Nanobody mutations against an Achromatium ribonuclease P protein

The nanobody covered a largely helical surface on the protein component of ribonuclease P from an unclassified Achromatium, where a hydrophobic patch was bordered by polar and charged side chains. Nothing here was measured: every complex was predicted, and all effects on binding were estimated from those models.

Target sequence: MDTQKQLKFPKTARLRSKSEYQAVFSFSCKVVSHILIVFAKPNTHDSARLGLAISRRCSKLAVERNRIKRVLRQAFRLIRYQLPKLDLVVVCKPVASQVTNSVLSDAFLTQITKVCRRSCAELS

Starting nanobody: QVQLVESGGGLVQPGGSLRLSCAASGSDIRYYPSGWYRQAPGKQRELVAHIALVEGANYADSVKGRFTISRDNAKNTVYLQMNSLKPEDTAVYYCNEATRAYYYGGGYRYGGSGSWGQGTQVTVSS

Modelled complex:
């Protein structure tokens, strides 16, 4: 098994469809901070998967939305095999457009850790 | 290139304490599981403690309640606080940063790969 390949962010690690996002939102398992909200739903895939809901409510500037997406995707690809098998959706709050990349990545890691520890995120 | 430098070993009497440090460079310790291993002469290297993003700290049974693993993210350093030391704790202690971990069945599994430090000697003797 090639350990370097687990650091990639393949299409199979992404939530892609509206129905996949809605399934996670409807499951109602989340953690909230002043920067980010992370929703989680157990999955039956090989690993954790990520969806991003980085809308104009977070920032009207496309460059800022793209920065947030890039930072979150990079952090996720480094940690994803350490996570339980969860479908995760991240919603950014307006503060996310006003913080540094380091603060944003710290907030993401903190919220991921918290949501993974919630009883609603446990496989049953 | 990831480099790990252990320090804080030494000679100590039974019942004493030491704090080991593992300074990392070339990687951000927030993203990777870290662990302390030890190897006594003529024995295989064994896991002492590890710390990971979701599961936090876990310990070998032989050190539970006496040893504490922790991180200082600002200093990019992993620590092992060793209290109530016994002669059987005598070993070379190694820091490891795993490049890979899998979450399975409520626990983590490590592939045994990654970066290692050069080790620091701990000797517990009267």
């Amino acid at each position: 098994m090639d350990t370097q390949k687990q650091l990639k962010f393949p299409k199979t690690a992404r939530l892609r469809s509206k129905s996949e996002y809605q399934a996670v939102f409807s499951f109602s398992c989340k953690v909230v901070s002043h920067i980010l909200i992370v929703f989680a739903k157990p999955n039956t895939h090989d690993s954790a998967r990520l969806g991003l809901a980085i809308s104009r409510r977070c920032s009207k500037l496309a460059v800022e939305r793209n920065r947030i997406k890039r930072v979150l995707r990079q952090a996720f690809r480094l940690i994803r095999y350490q996570l339980p098998k969860l479908d995760l959706v991240v919603v950014c709050k307006p503060v996310a457009s006003q913080v540094t990349n380091s603060v944003l990545s710290d907030a993401f890691l903190t919220q991921i850790t918290k949501v993974c520890r919630r009883s609603c995120a446990e496989l049953s | 290139q990831v480099q790990l430098v252990e320090s804080g070993g030494g000679l100590v009497q039974p019942g004493g304490s030491l704090r080991l440090s593992c300074a990392a460079s070339g990687s951000d310790i927030r993203y990777y599981p870290s662990g302390w291993y030890r190897q006594a002469p003529g024995k295989q290297r064994e896991l002492v403690a590890h710390i990971a993003l979701v599961e936090g700290a876990n310990y070998a049974d032989s050190v539970k309640g006496r040893f504490t693993i922790s991180r200082d993210n600002a200093k990019n350093t992993v620590y092992l606080q060793m209290n109530s030391l016994k002669p059987e704790d005598t070993a070379v202690y190694y820091c490891n940063e795993a490049t890979r971990a899998y979450y399975y069945g409520g626990g983590y599994r490590y592939g045994g790969s990654g970066s290692w430090g050069q080790g620091t000697q701990v000797t517990v003797s009267s």

Both chains are numbered sequentially, without an antibody numbering scheme. The hydrophobic patch comprised target A75, L78, I79 and L109, with Y81, Q82, D106, C116 and R117 around it. Below, target residues are marked as such and all others belong to the nanobody. Each mutant was built on the incumbent, the best design so far, and was discarded unless it took that place.

With Y32D, the modelled complex seemed far more loosely bound. Y32, in CDR1, had only grazed target L78 and Q82, yet the mutant could not be placed reliably on the target. So little lost contact hardly explained this, though a negative charge may have been costly beside the hydrophobic patch.

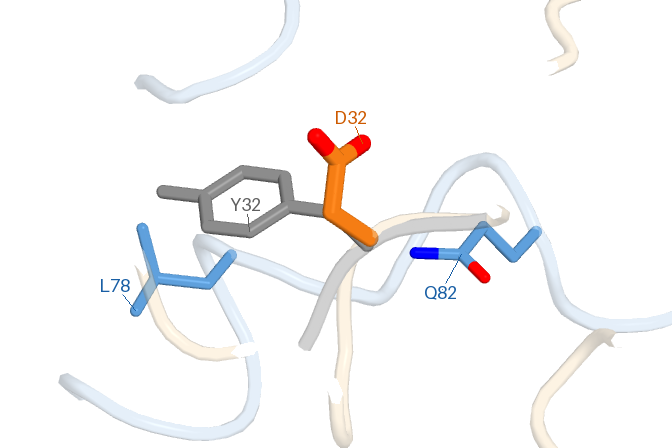
Y32D laid onto the incumbent's pose near target L78 and Q82, with the old side chain gray, the new one orange and target residues blue. The close-ups each come from a single predicted structure, whose polar contacts are dashed; the text counts only contacts that most of the models share.

Versus the incumbent, R30G+Y31R was predicted to bind far worse. In CDR1, R30 had formed a salt bridge with target D106 and leaned on target L109, while Y31 lay against target A75, L78, I79 and L109. No dependable binding mode emerged. Glycine could not keep the salt bridge and arginine probably suited the nonpolar patch poorly, but their shares could not be separated.

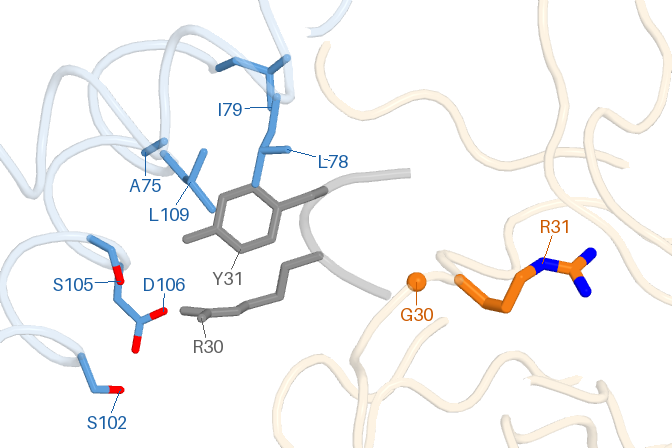
R30G+Y31R laid onto the incumbent's pose, with target A75, L78, I79, D106 and L109.

The nanobody bearing L53W+Y103V was expected to stick to the target far less well than the incumbent. L53, in CDR2, had rested on target I79. Y103, in CDR3, had touched target L83 and P84 and hydrogen-bonded to target Y81, backbone to backbone. The mutant's placement was uncertain. Tryptophan may have been too bulky, or valine too small.

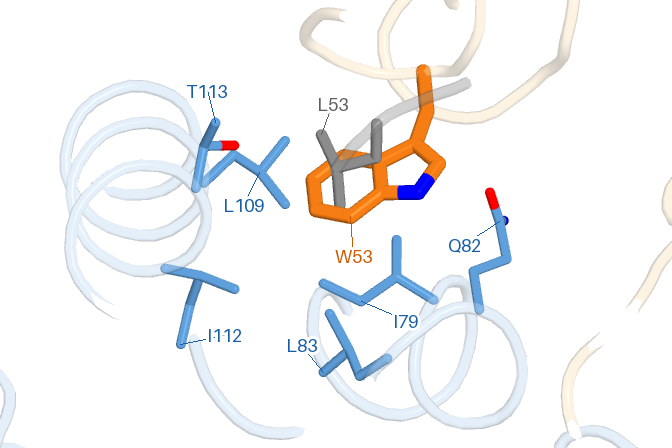
L53W with target I79, Q82, L109 and T113.

The computed interaction of the R30D+Y31M mutant lost a great deal of strength against the incumbent, and the models settled on no clear arrangement. Aspartate put a negative charge where arginine had paired with target D106, and methionine removed the ring covering the hydrophobic patch. Either could have been responsible.

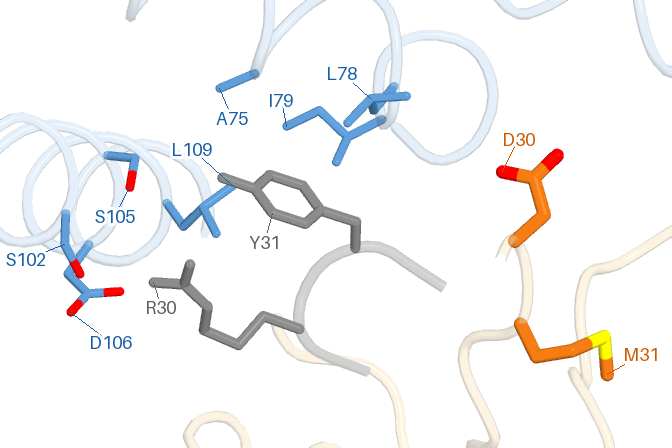
R30D+Y31M laid onto the incumbent's pose, with target L78, I79, D106 and L109.

Under L53Q+G56L, predicted binding was far worse. Glutamine brought a polar amide to the nonpolar contact with target I79, and leucine added bulk in CDR2 where G56 had just brushed target R117. Without a trustworthy model of the complex, both remained possible causes.

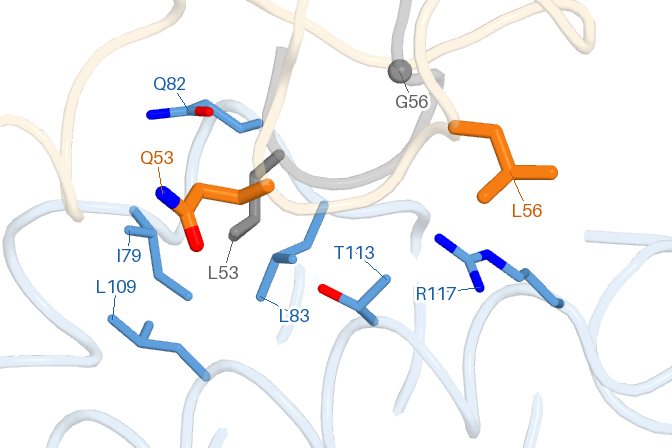
L53Q+G56L with target I79, Q82 and R117.

With L53V, the predicted complex seemed more loosely bound. Valine still met target I79, added contact with target Q82 and made a backbone hydrogen bond to target T113. R30 and Y31 gained hydrogen bonds to target S102 and S105, respectively. However, P33 lost its contact with target Q82, and Y108 its hydrogen bond to that residue's backbone. The shorter side chain may have reseated the loops at a net cost.

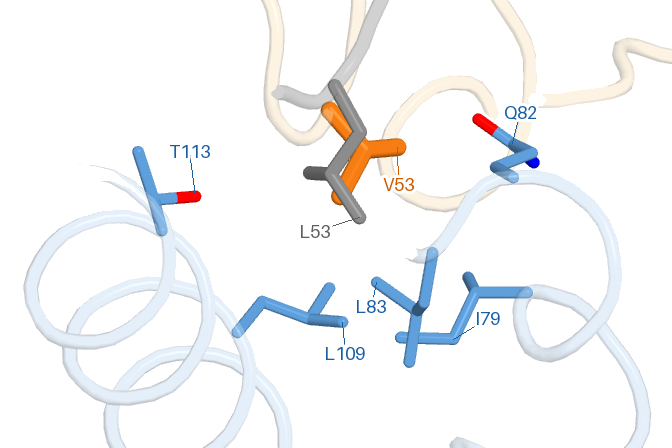
L53V with target I79, Q82 and T113.

Versus the incumbent, V54A was computed to bind far worse. V54, in CDR2, had sat against target C116, with its backbone hydrogen-bonded to target R117. The mutant found no reliable position. Since alanine could in principle keep the backbone bond, the missing nonpolar bulk was the likelier cause.

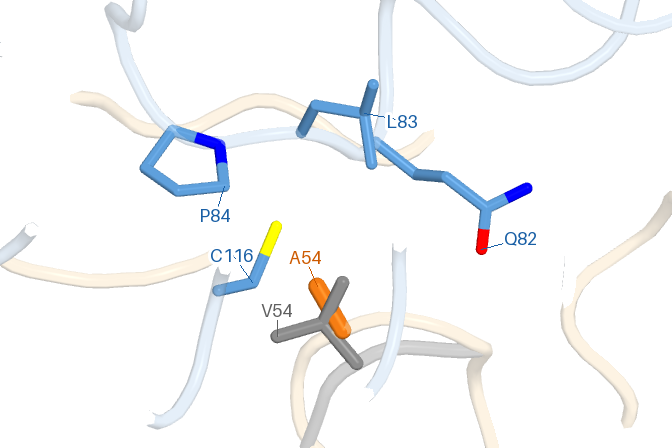
V54A with target L83, P84 and C116.

The nanobody bearing S113N was predicted to stick about as well as the incumbent, which stayed in place. Neither serine nor asparagine at this CDR3 position touched the target consistently. The nanobody moved and Y103 lost its backbone bond to target Y81, at no evident net cost.

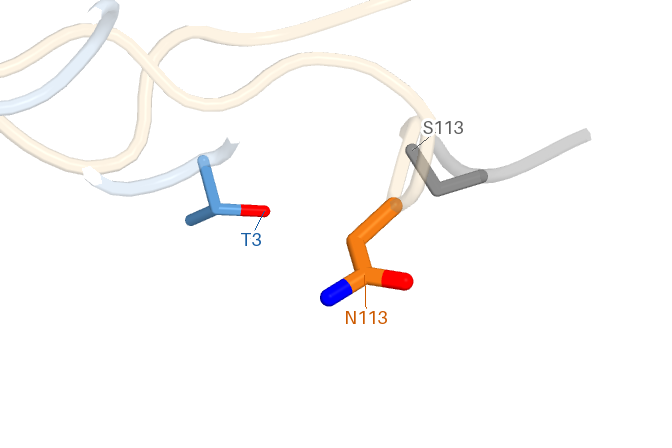
S113N with target T3.

The modelled interaction of the L53Y+Y108W mutant was much weaker than the incumbent's, with no well-defined placement. Tyrosine put a ring where leucine had met target I79. Tryptophan replaced a CDR3 tyrosine that had lain against target Q82 and hydrogen-bonded to its backbone. Either larger side chain could have caused crowding.

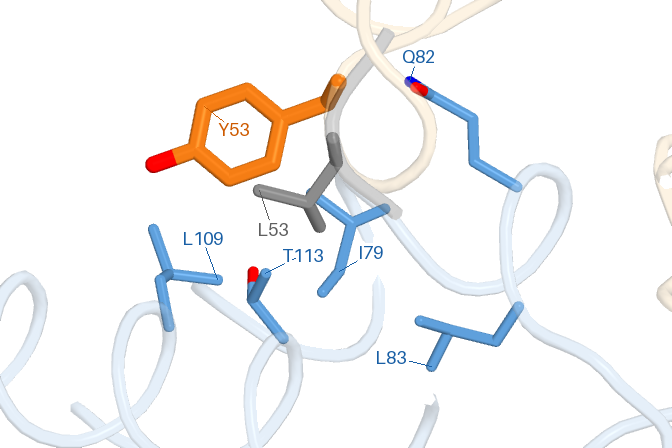
L53Y with target I79, Q82, L109 and T113.

Under P33I, predicted binding was better, and this mutant became the incumbent. Like proline, isoleucine at this CDR1 position rested against target Q82, and the contact changes came in CDR3. R100 replaced Y102 against target Y81, A101 took over the backbone bond to it from Y103, and Y108 lost its bond to target Q82. Exchanging the rigid proline for a branched nonpolar side chain may have let the neighboring loop settle more favorably.

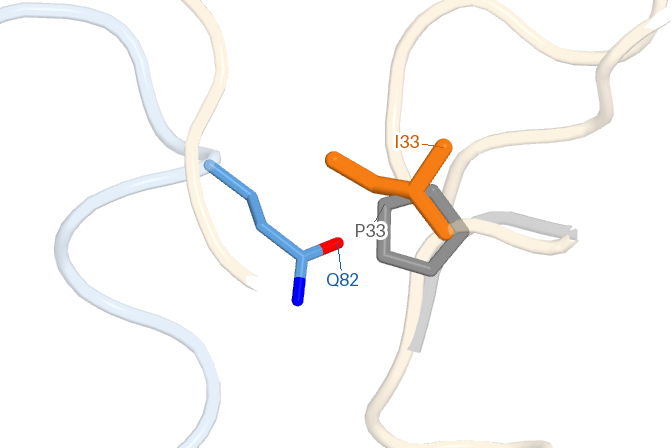
P33I with target Q82.

With Y32N+Y108H, the modelled complex seemed more tightly bound, and both mutations joined P33I in the incumbent. Whereas Y32 had only skimmed target L78 and Q82, N32 hydrogen-bonded to target Q4. S27 and the D28 backbone also bonded to target Q4, and T99 to target D2, tying in the target's N-terminus. Position 108 had no lasting contact before or after. That pointed to the neutral amide of N32, although neither mutation was tested alone.

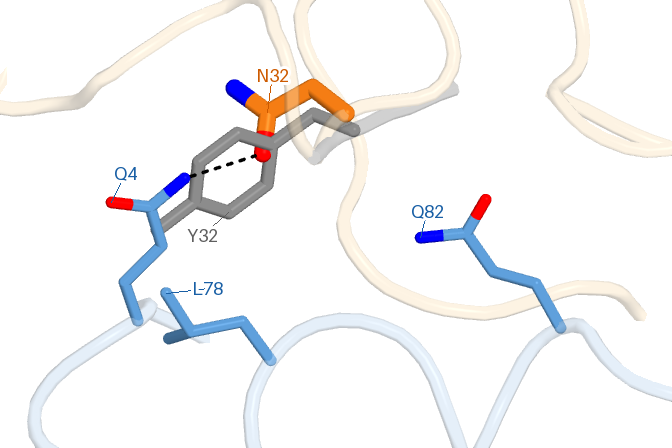
Y32N with target Q4, L78 and Q82.

Versus the incumbent, L53H+R100Y was expected to bind far worse. By now L53 both touched target I79 and made a backbone hydrogen bond to target T113, while R100 lay against target D2 and Y81. The mutant could not be positioned with confidence. Histidine may have been too polar, or the loss of a positive charge near target D2 may have mattered.

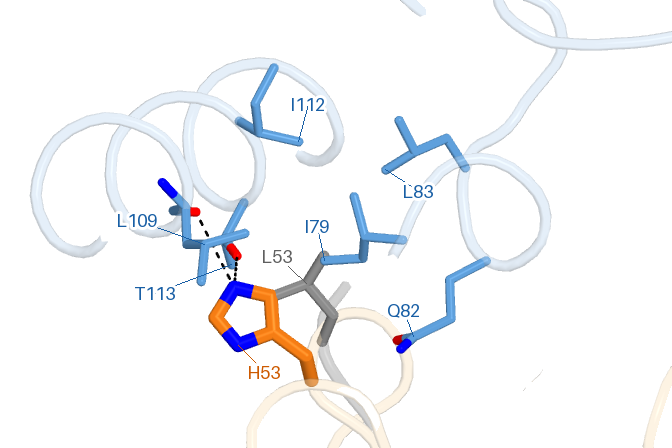
L53H with target I79, L109 and T113.

The nanobody bearing L53M was predicted to stick far less well than the incumbent. Methionine kept the contact with target I79 and reached target L109, but the backbone bond to target T113 disappeared, as did that between A101 and target Y81. Hydrophobicity alone apparently did not suffice, and leucine's shape may have been what seated the loop.

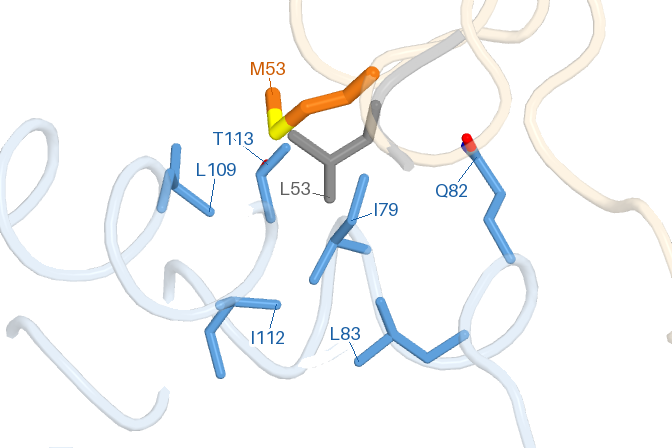
L53M with target I79, L109 and T113.

The computed interaction of the E55F+G111V mutant fell far below the incumbent's in strength. E55, in CDR2, had scarcely reached target R117, whereas F55 made a backbone bond to it and lay against target P84 and C116. Position 111, in CDR3, had no consistent contact either way. The nanobody shifted, gaining contacts with target D46, Q82 and L83 but losing the R30 salt bridge and the bonds from S27 and D28 to target Q4. The gains seemingly could not replace those CDR1 anchors.

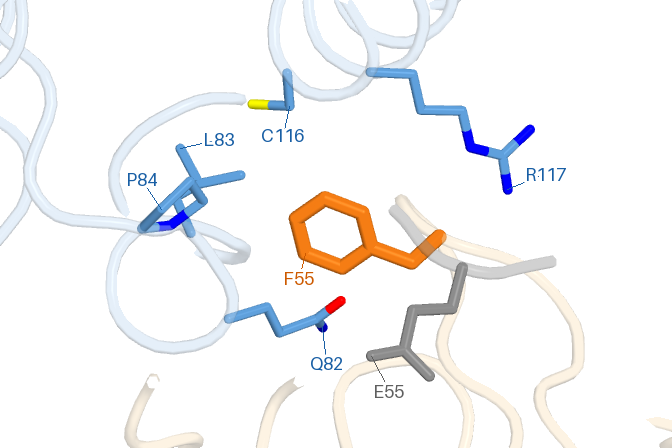
E55F with target P84, C116 and R117.

Under N32L+R100S, predicted binding was worse. Leucine could not keep the hydrogen bond to target Q4 and only grazed target Q82. Serine gave up arginine's contacts with target D2 and Y81 for a hydrogen bond to target Q82. As the nanobody moved, L53 and A101 gained contacts, but S27 and D28 let go of target Q4 and L53 of target T113. Release of the target's N-terminus was a plausible cause, and both mutations could have contributed.

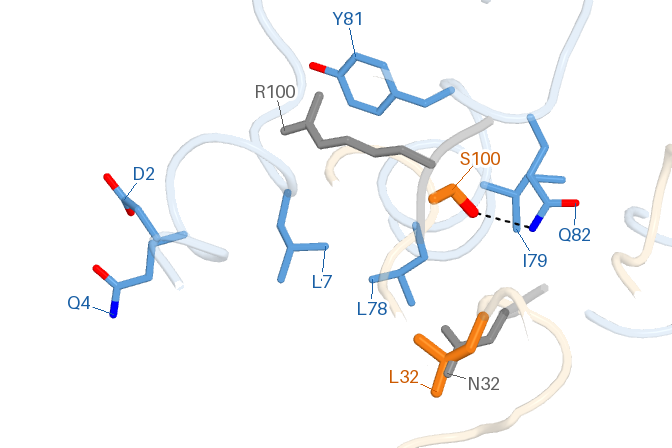
N32L+R100S with target D2, Q4, Y81 and Q82.

With L53K+G114D, the modelled complex seemed far more loosely bound and had no settled arrangement. Lysine brought a charge to the contact with target I79. Aspartate replaced a CDR3 glycine at the fringe of target M1 and D2, where like charges may have repelled.

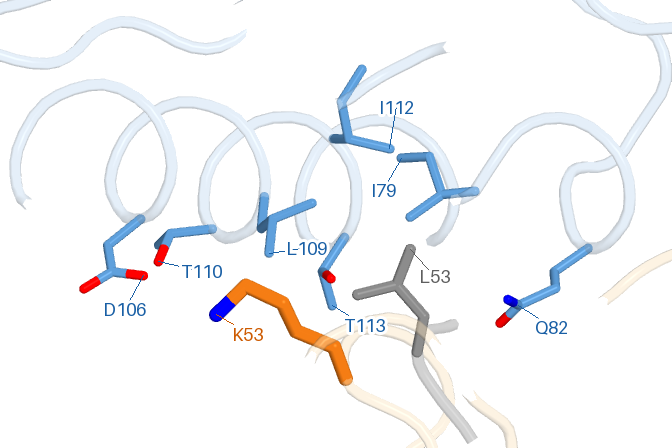
L53K laid onto the incumbent's pose, with target I79, L109 and T113.

Versus the incumbent, R100L+Y110L was predicted to bind far worse, and its placement was unreliable. Leucine removed the long, charged side chain lying against target D2 and Y81. Y110 had made only glancing contact with target Q82, so R100L was the more obvious suspect, though Y110 might have supported the shape of CDR3.

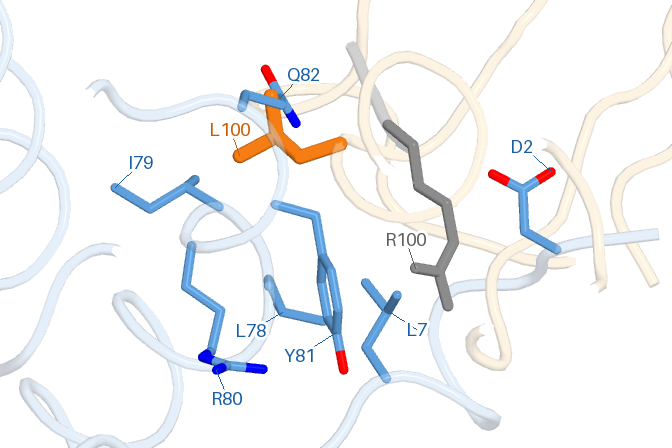
R100L laid onto the incumbent's pose, with target D2, Y81 and Q82.

The nanobody bearing Y31M was expected to stick far less well than the incumbent. Methionine kept the contact with target L78 and the backbone bond to target Q82, but no longer covered target A75, I79 or L109. R30 also left target L109 and L53 lost its bond to target T113, while Y103 gained contact with target P84. The broad ring had probably spanned the patch as a flexible chain could not.

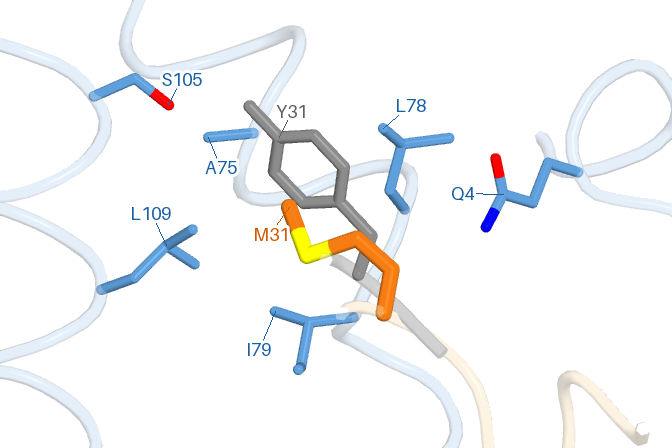
Y31M with target A75, L78, I79 and L109.

The best design overall was Y32N+P33I+Y108H. It was predicted to bind far better than the starting nanobody, with moderate confidence in the modelled interface.

Final nanobody: QVQLVESGGGLVQPGGSLRLSCAASGSDIRYNISGWYRQAPGKQRELVAHIALVEGANYADSVKGRFTISRDNAKNTVYLQMNSLKPEDTAVYYCNEATRAYYYGGGHRYGGSGSWGQGTQVTVSS

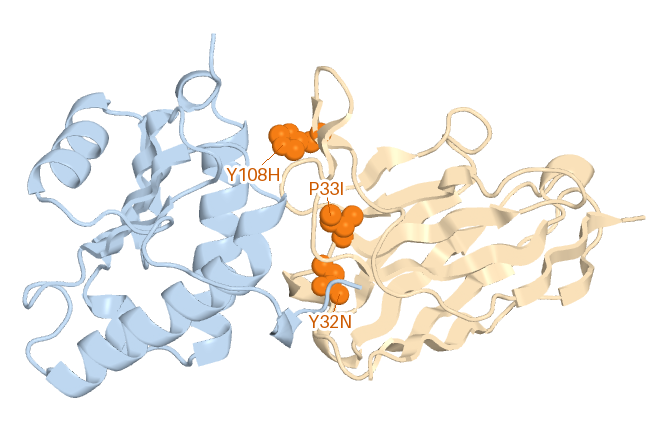
The whole final complex, with the target pale blue, the nanobody pale orange and side chains that differ from the start as orange spheres.

The predictions favored a nonpolar core of Y31 across the target's hydrophobic patch, L53 against target I79 and V54 against target C116, each supported by single mutations. They also favored isoleucine over proline at 33, beside target Q82, with A101 bonded to the backbone of target Y81. Around that core, they favored R30 paired with target D106, a neutral amide at 32 for target Q4, and R100 against target D2 and Y81, although these preferences rested mainly on double mutants.

The predictions argued against giving up the ring at 31, shrinking 54 or placing an acid at 32. Position 53 appeared especially selective, since even valine and methionine fell short and every double mutant with an aromatic, polar or charged residue there fared far worse. New contacts did not improve predicted binding when they came at the expense of the R30 salt bridge or the hydrogen bonds to target Q4.